Designing a nanobody against an HTH HARE-type domain

The target is an HTH HARE-type domain-containing protein from the Parcubacteria group: MINFDPQKLNQRLQEIKDLEKKKAEIEARLALITGLIQETDPLPKGFDYRETILKIFEDASDMDLNIDDVTKQITIKYNFRVDRKAVANRINYLTDRDKKLQRIKGKRGFYRLFEKEREQEEINEYQIKQAM

The starting binder is a nanobody: QVQLQESGGGLVQPGGSLRLSCAASGRSFDFYALGWFRQAPGKGREFVASINWFDGNTDYTDSVKGRFTISRDNAKNTMYLQMNNLKPEDTATYYCARARTLSDLGDPENYRHWGQGTQVTVSS

Predicted structure:
């Protein structure tokens, strides 16, 4: 007669449940710690979103940048983690309200500087392409 | 106004090495991405390597991985392509280019400024 031990099966099922619970607790702690790292650092004294974002676009005046590019540049150049949503919101204000940035036709989520110097550079590049 | 000038091409035997340079006049590379492309006769421009100047991330086409190294010198506003263990199939005109984006750097449509090219010939 084959002995079936339902207590051994239940013990293994309980071990699985216990391990799943511990995994969930570890994942929750990692999410909290990661969230603290990835949320925001305190803003440096004198930091201004508008001035900082505009300078990034001015320094790369002929580039198409998305929100992730700008967020990464702030994080690295200014040595603190900035909230991506705050960057996105400010870029939208600079684009839609302040008219200092513009969206790129055909490149959803990308922006460039709307300035006289950039406008002249685009004209010069167009003329070079026409000469090719 | 940005101008790109390649240098360092030449004739080399298989297994040899060359270092290409790409110098920019005008604006600094600090916030740009650059790439190397090559074009053999009768073919389109093929992506070789790219560098995101801001974060230093690099990418290479599979056929040059382990043999070519892209690098930069911010003080000289110059990008380099070190090419080792050169093969006849590496023969091409090599172009440096400055991207208009920081992503999708293998696509030549994302490059706005191109150099005039330097010839690399690998022949016994």
């Amino acid at each position: 007669m084959i002995n079936f031990d339902p207590q051994k099966l239940n013990q293994r099922l309980q071990e699985i449940k216990d391990l799943e619970k511990k995994k969930a607790e570890i994942e929750a702690r990692l999410a909290l710690i990661t969230g603290l790292i990835q949320e925001t650092d305190p803003l440096p004294k004198g930091f201004d979103y508008r001035e900082t974002i505009l300078k990034i676009f001015e320094d790369a005046s002929d580039m198409d940048l998305n929100i992730d590019d700008v967020t990464k540049q702030i994080t690295i150049k200014y040595n603190f983690r900035v909230d991506r949503k705050a960057v996105a919101n400010r870029i939208n204000y600079l684009t839609d309200r302040d008219k200092k940035l513009q969206r790129i036709k055909g490149k959803r989520g990308f922006y460039r500087l709307f300035e006289k110097e950039r406008e002249q550079e685009e004209i010069n590049e167009y003329q070079i392409k026409q000469a090719m | 106004q940005v101008q790109l000038q390649e240098s360092g091409g030449g004739l080399v035997q298989p297994g040899g090495s060359l270092r290409l340079s790409c110098a920019a006049s005008g604006r600094s590379f600090d916030f740009y991405a650059l790439g190397w492309f090559r074009q053999a006769p009768g073919k389109g421009r093929e992506f070789v390597a790219s560098i995101n100047w801001f974060d230093g991330n690099t990418d290479y086409t599979d056929s040059v991985k382990g043999r070519f190294t892209i690098s930069r010198d911010n003080a000289k506003n110059t990008m380099y392509l070190q090419m080792n263990n050169l093969k006849p199939e590496d023969t091409a005109t090599y172009y440096c280019a400055r991207a208009r984006t920081l992503s999708d750097l293998g696509d030549p449509e994302n490059y706005r400024h191109w150099g005039q090219g330097t010839q690399v010939t690998v022949s016994s």

The target site combines helical residues, including Asp59, Asp69, Lys72, Gln73 and Ile76, with a loop from Ala60 to Asn66, where Met63 lies between two aspartates. Target Lys107, Phe110 and Arg112 are also nearby. Both chains are numbered sequentially, with no antibody scheme.

Every structure and outcome here is computed rather than measured. Each round mutates the parent, the best design so far.

Round 1. Problem: F54G/A99F changes binder Phe54 in CDR2, which rests against target Lys72, Gln73 and Ile76, and Ala99 in CDR3, which grazes target Met63. What does this do to affinity? Solution: It reduces predicted affinity, so the parent stays. No reliable pose emerges. Losing the ring may remove helix packing, or the bulk added at 99 may fit poorly.

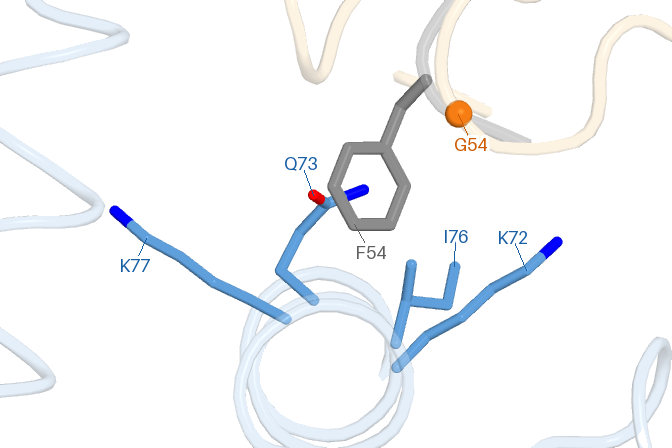
F54G beside target Lys72, Gln73 and Ile76, with the old side chain gray, the new one orange and target residues blue. These views use one predicted model apiece and draw its polar contacts as dashes; some don't hold up in repeat predictions, and the text doesn't count them.

Round 2. Problem: Binder Tyr32 in CDR1 contacts target Ala60 and Met63, while binder Arg100 in CDR3 shares a backbone hydrogen bond with target Asp64 and lies near target Arg112. How does Y32W/R100H affect the bound state? Solution: Its modelled stability is about the same, and the parent stays. The tryptophan keeps only the Met63 packing. The histidine retains the backbone bond, adds another hydrogen bond to Asp64 and removes the like-charge pairing, so gains and losses may cancel.

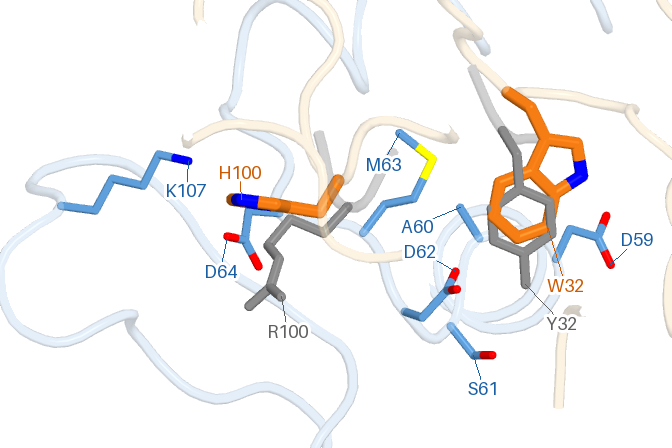
Y32W/R100H beside target Ala60, Met63 and Asp64.

Round 3. Problem: Binder Asp55 in CDR2 forms a salt bridge with target Lys72, and binder Arg112 in CDR3 sits near the target's own Arg112. Is binding enhanced by D55R/R112E? Solution: No, predicted binding is diminished, and the pair is dropped. The binder cannot be placed with confidence. A positive charge facing Lys72 may cost more than relieving the arginine repulsion gains.

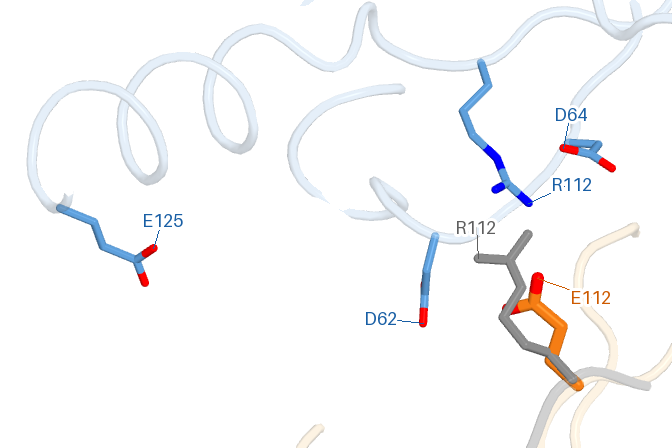
Binder R112E beside target Asp62, Asp64 and Arg112.

Round 4. Problem: F54Y/T101S adds a hydroxyl to the ring lying on target Lys72, Gln73 and Ile76, and trims CDR3 Thr101, which brushes target Met63, Asp64 and Lys107. What happens to affinity? Solution: It is predicted to fall, so the parent remains. There is no dependable pose, and the contacts do not explain this response to such conservative mutations.

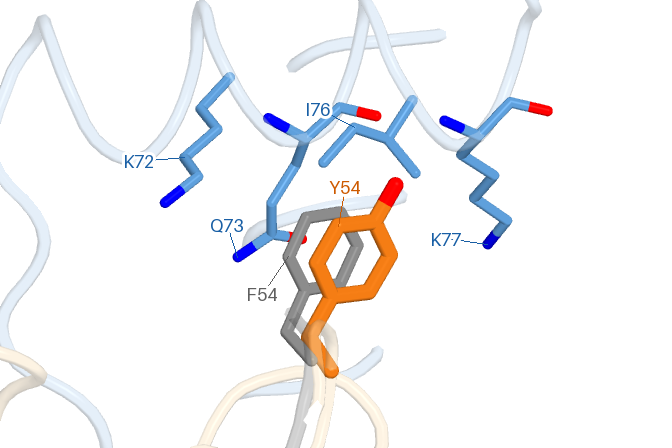
F54Y laid onto the parent's pose, near target Lys72, Gln73 and Ile76.

Round 5. Problem: CDR3 residues Asp104 and Gly106 have no lasting contact with the target. What is the impact of D104G/G106T on the bound state? Solution: Computed stability is essentially unaltered, and the parent is kept. The pose shifts, but neither new residue engages the target, which may explain the tolerance.

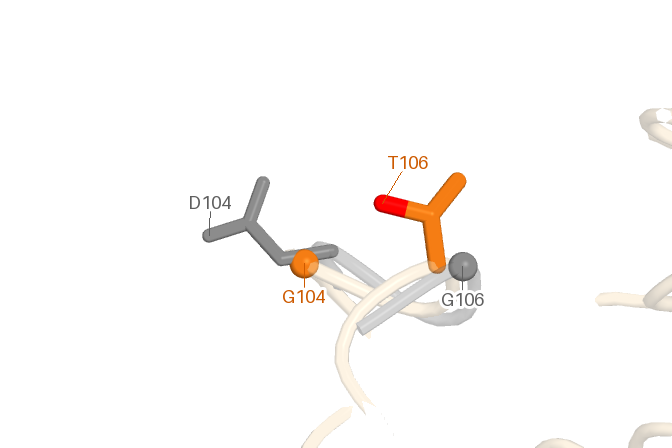
D104G/G106T, with no target residue close enough to draw.

Round 6. Problem: In CDR3, Ser103 lightly touches target Phe110, and binder Asn110 grazes target Lys107. Does S103G/N110T enhance binding? Solution: No, modelled binding weakens, and neither mutation is kept. The pose becomes uncertain. Such faint contacts hardly explain the loss, though glycine might loosen the loop.

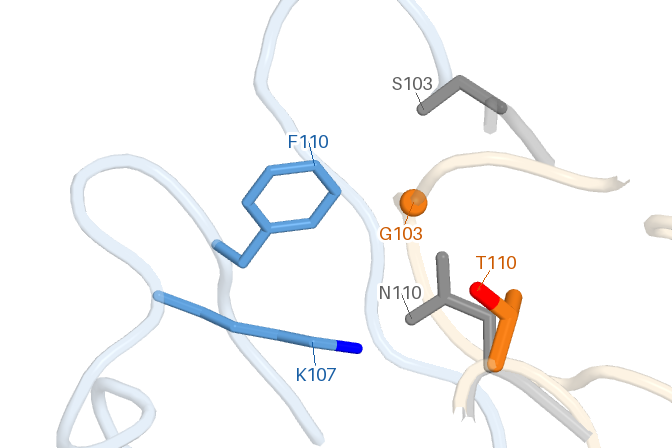
S103G/N110T laid onto the parent's pose, near target Lys107 and Phe110.

Round 7. Problem: R100A/S103D shortens the CDR3 arginine whose backbone bonds to target Asp64 and replaces the serine near target Phe110 with an acid. What does it do to affinity? Solution: Predicted affinity drops, and the parent stands. No convincing pose is found. Alanine can make the same backbone bond, so the cause may lie in loop shape or added negative charge near an acidic site.

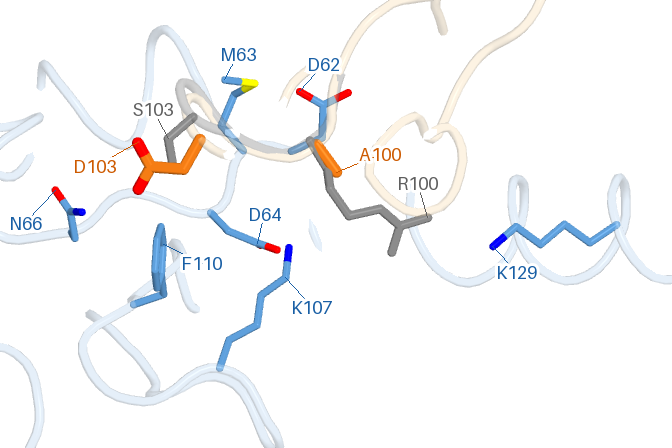
R100A/S103D laid onto the parent's pose, near target Asp64, Asn66 and Phe110.

Round 8. Problem: CDR3 Leu102 nestles against target Met63, Leu65 and Asp69, while binder Phe54 covers target Lys72, Gln73 and Ile76. How does F54W/L102I affect the bound state? Solution: It is destabilised in the prediction, and the pair is discarded. No pose is trustworthy. Both side chains remain hydrophobic, suggesting that a larger ring or different branching fits poorly.

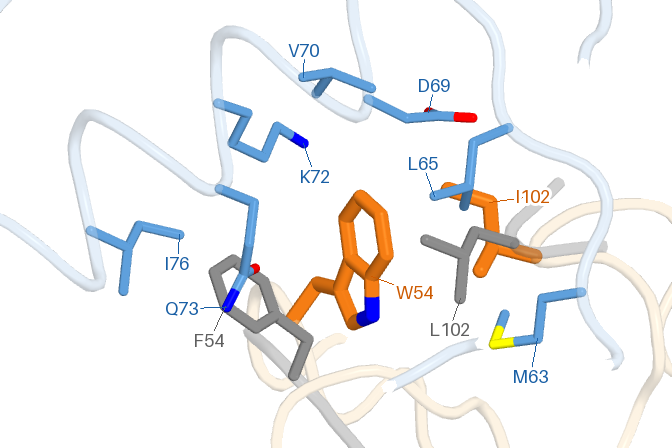
F54W/L102I beside target Met63, Leu65, Gln73 and Ile76.

Round 9. Problem: R100Y/L102H alters the CDR3 arginine bonded to target Asp64 and the leucine against target Met63, Leu65 and Asp69. Is binding enhanced? Solution: No, it is predicted to diminish, so the parent continues. The binder finds no settled placement. Polar histidine may suit the methionine and leucine poorly, though the tyrosine could also contribute.

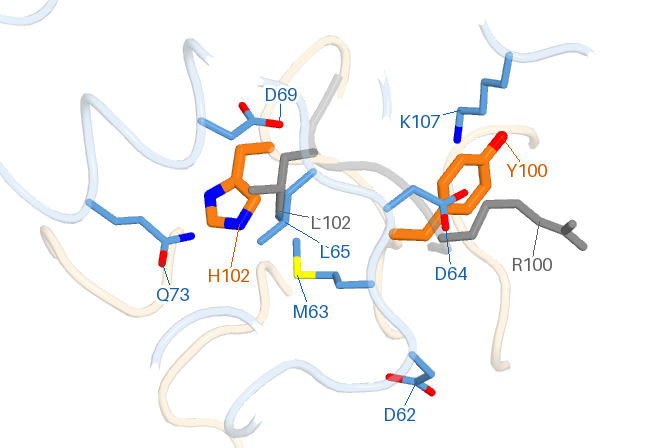
R100Y/L102H beside target Met63, Asp64, Leu65 and Asp69.

Round 10. Problem: F54Y/L102F changes the CDR2 ring on target Lys72, Gln73 and Ile76 and the CDR3 leucine on target Met63, Leu65 and Asp69. What happens to affinity? Solution: Predicted affinity rises, and this becomes the parent. Both residues keep their partners, although binder Asp55 loses its bridge to target Lys72. Since F54Y was in a losing pair in round 4, fuller packing by Phe102 is a plausible cause, but neither mutation is tested alone.

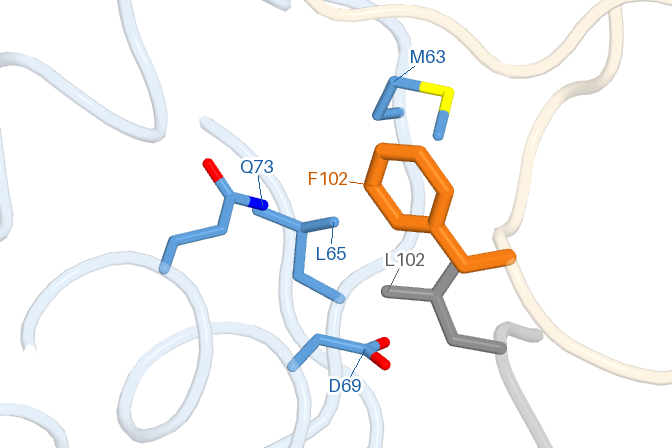
L102F beside target Met63, Leu65 and Asp69.

Round 11. Problem: CDR1 Phe31 now lies against target Asp59, and CDR3 Thr101 skims target Met63, Asp64, Lys107 and Phe110. How would you characterise the effect of F31N/T101S on the bound state? Solution: The modelled complex is stabilised, and both mutations carry forward. The asparagine keeps the Asp59 contact, the serine settles against Asp64 and Phe110, and binder Asp55 regains its salt bridge. Smaller polar side chains may fit this acidic surface more comfortably in this parent.

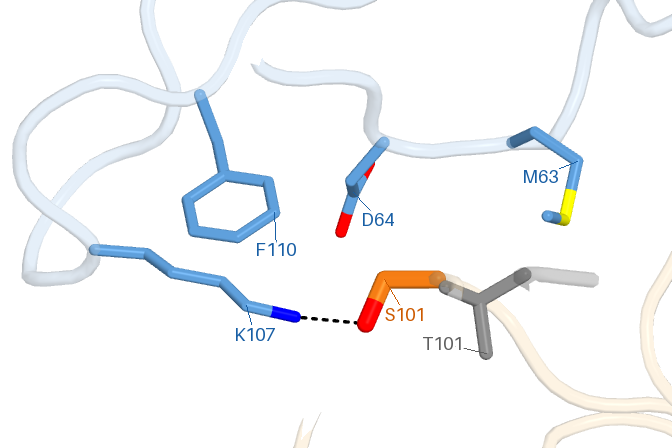
T101S beside target Met63, Asp64, Lys107 and Phe110.

Round 12. Problem: Binder Asn31 contacts target Asp59, while CDR3 Pro108 has no steady target partner. Does N31S/P108L enhance binding? Solution: No, computed binding is diminished, and the parent stays. The serine only brushes target Asp59, Ala60, Met63 and Gln73, and the leucine gains no partner. Looser CDR1 packing in this particular pose may be responsible.

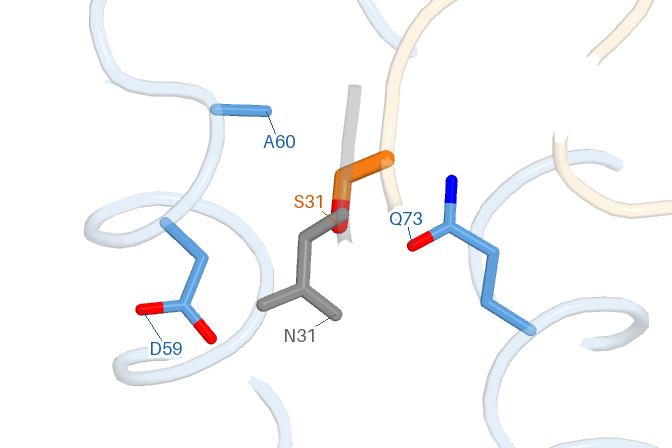
N31S beside target Asp59, Ala60 and Gln73.

Round 13. Problem: Neither CDR2 Trp53 nor CDR3 Pro108 touches the target consistently. What does W53L/P108L do to affinity? Solution: It raises predicted affinity, giving a new parent. Neither leucine makes steady contact, but the pose shifts: binder Ser28 gains a hydrogen bond to the backbone of target Asp59, and binder Tyr32 loses one to target Asp62. The benefit is presumably indirect.

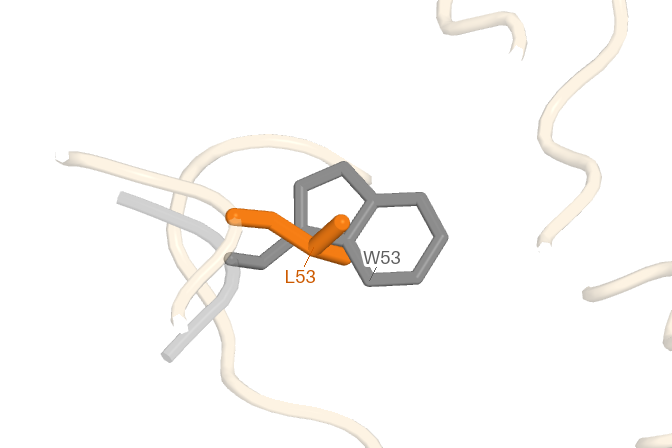
W53L, with no target residue close enough to draw.

Round 14. Problem: Binder Tyr54 rests on target Gln73 and Ile76 and hydrogen-bonds to the Gln73 backbone; binder Phe102 covers target Met63, Leu65 and Asp69. How does Y54T/F102G affect the bound state? Solution: It is predicted to be greatly destabilised, so the parent remains. No reliable pose survives, probably because removing both rings strips packing from two patches at once.

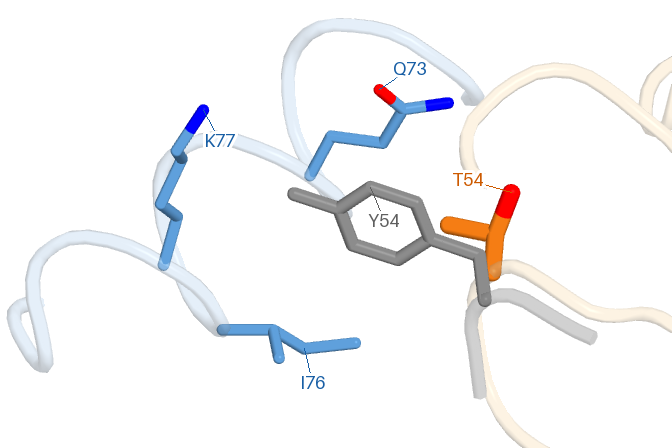
Y54T laid onto the parent's pose, near target Gln73, Ile76 and Lys77.

Round 15. Problem: Binder Asn31 lies against target Asp59 and hydrogen-bonds to its backbone, while CDR2 Asn57 grazes target Lys72. Is binding enhanced by N31S/N57S? Solution: Yes, predicted binding is enhanced, and both mutations are kept. Binder Ser31 fits against target Asp59 and Ala60, while binder Ser57 has no steady contact. Binder Ser28 adds packing with Asp59, and binder Tyr32 bonds to the backbone of target Ser61. The contrast with round 12 suggests that serine's value at 31 depends on its surroundings.

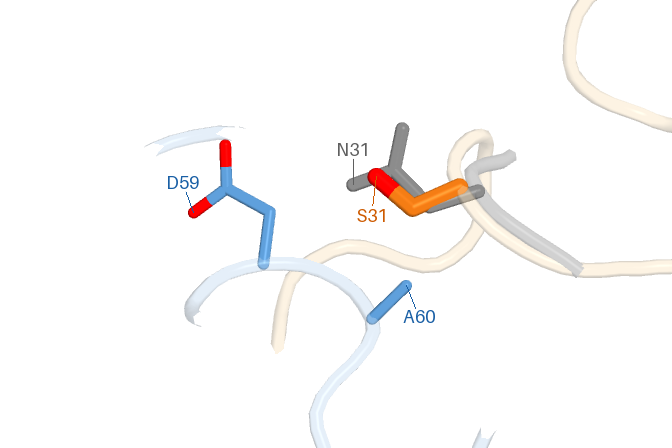
N31S beside target Asp59 and Ala60.

Round 16. Problem: CDR1 Leu34 has no steady target contact, and CDR3 Ser103 just reaches target Asn66 and Phe110. What does L34M/S103E do to affinity? Solution: It leaves predicted affinity about the same, and the parent stays. The methionine gains no partner. The glutamate leans on Phe110 but approaches target Asp69, so repulsion may offset the packing.

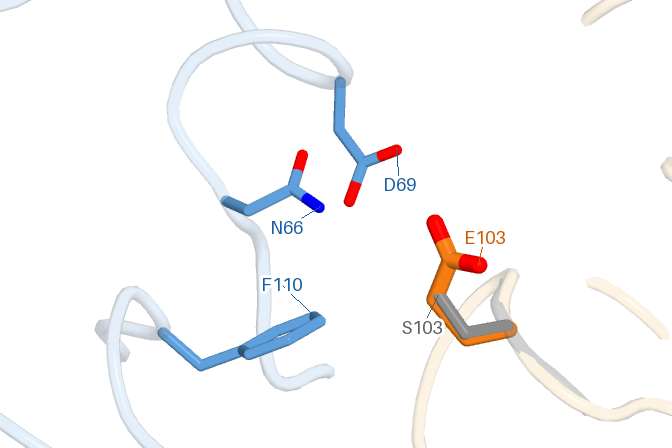
S103E near target Asn66, Asp69 and Phe110, with the parent laid onto the new pose.

Round 17. Problem: Binder Asp55 packs and forms a salt bridge with target Lys72, and binder Arg100 shares a backbone bond with target Asp64. What is the impact of D55E/R100E on the bound state? Solution: The modelled complex is strongly destabilised, and the pair is dropped. Binder Glu55 keeps the bridge but loses the packing. Binder Glu100 keeps the backbone bond and bridges to target Arg112, but sits near acidic Asp64. Binder Ser28 and Ser31 gain hydrogen bonds to target Asp59 and Lys77, respectively. Repulsion and lost packing may outweigh these additions.

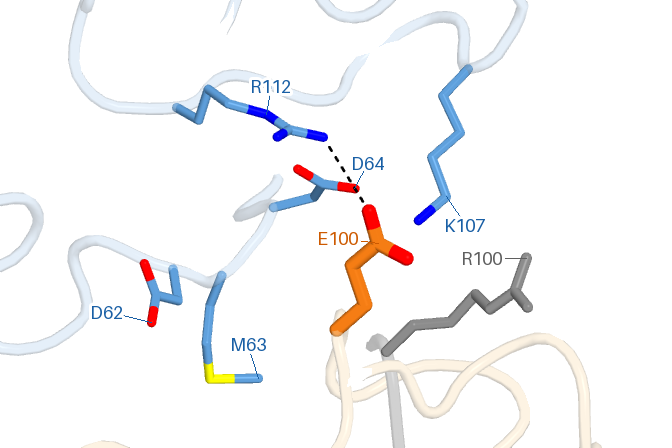
R100E beside target Asp62, Asp64 and Arg112.

Round 18. Problem: CDR1 Arg27 forms a salt bridge with target Asp59 near target Lys55, and binder Phe102 lies on target Met63, Leu65 and Asp69. Does R27K/F102L enhance binding? Solution: No, predicted binding is greatly diminished, and the parent stands. No dependable pose results. Leucine may fill the patch less fully, consistent with round 10, and lysine may not reproduce arginine's bridge.

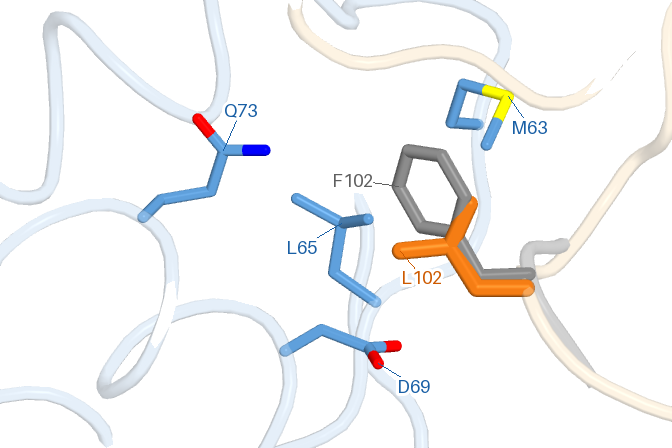
F102L beside target Met63, Leu65 and Asp69.

The best design comes from round 15, carries F31S/W53L/F54Y/N57S/T101S/L102F/P108L, and is predicted to bind far better than the start, with a confidently modelled interface: QVQLQESGGGLVQPGGSLRLSCAASGRSFDSYALGWFRQAPGKGREFVASINLYDGSTDYTDSVKGRFTISRDNAKNTMYLQMNNLKPEDTATYYCARARSFSDLGDLENYRHWGQGTQVTVSS

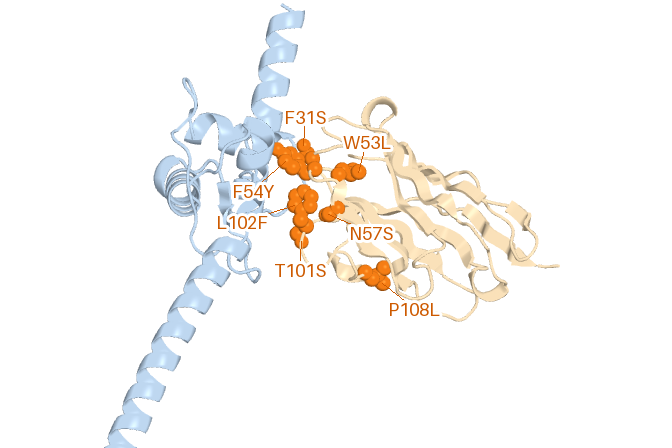
The final complex, with the target pale blue, the binder pale orange and side chains that differ from the start as orange spheres.

The predictions favor two aromatic anchors on the binder: Phe102 against target Met63, Leu65 and Asp69, and Tyr54 against target Gln73 and Ile76. Along target residues 59 to 64, they favor small polar side chains at binder positions 28, 31 and 101, alongside the Tyr32 ring and a backbone bond from position 100. Binder Arg27, Arg98 and Asp55 supply opposite charges for target Asp59, Asp62 and Lys72, respectively.

The predictions disfavor stripping the anchor rings, a positive charge at binder position 55 and an acid at 100. Because every mutation comes paired, these preferences are inferences, and the same mutation can fare differently with another partner or parent.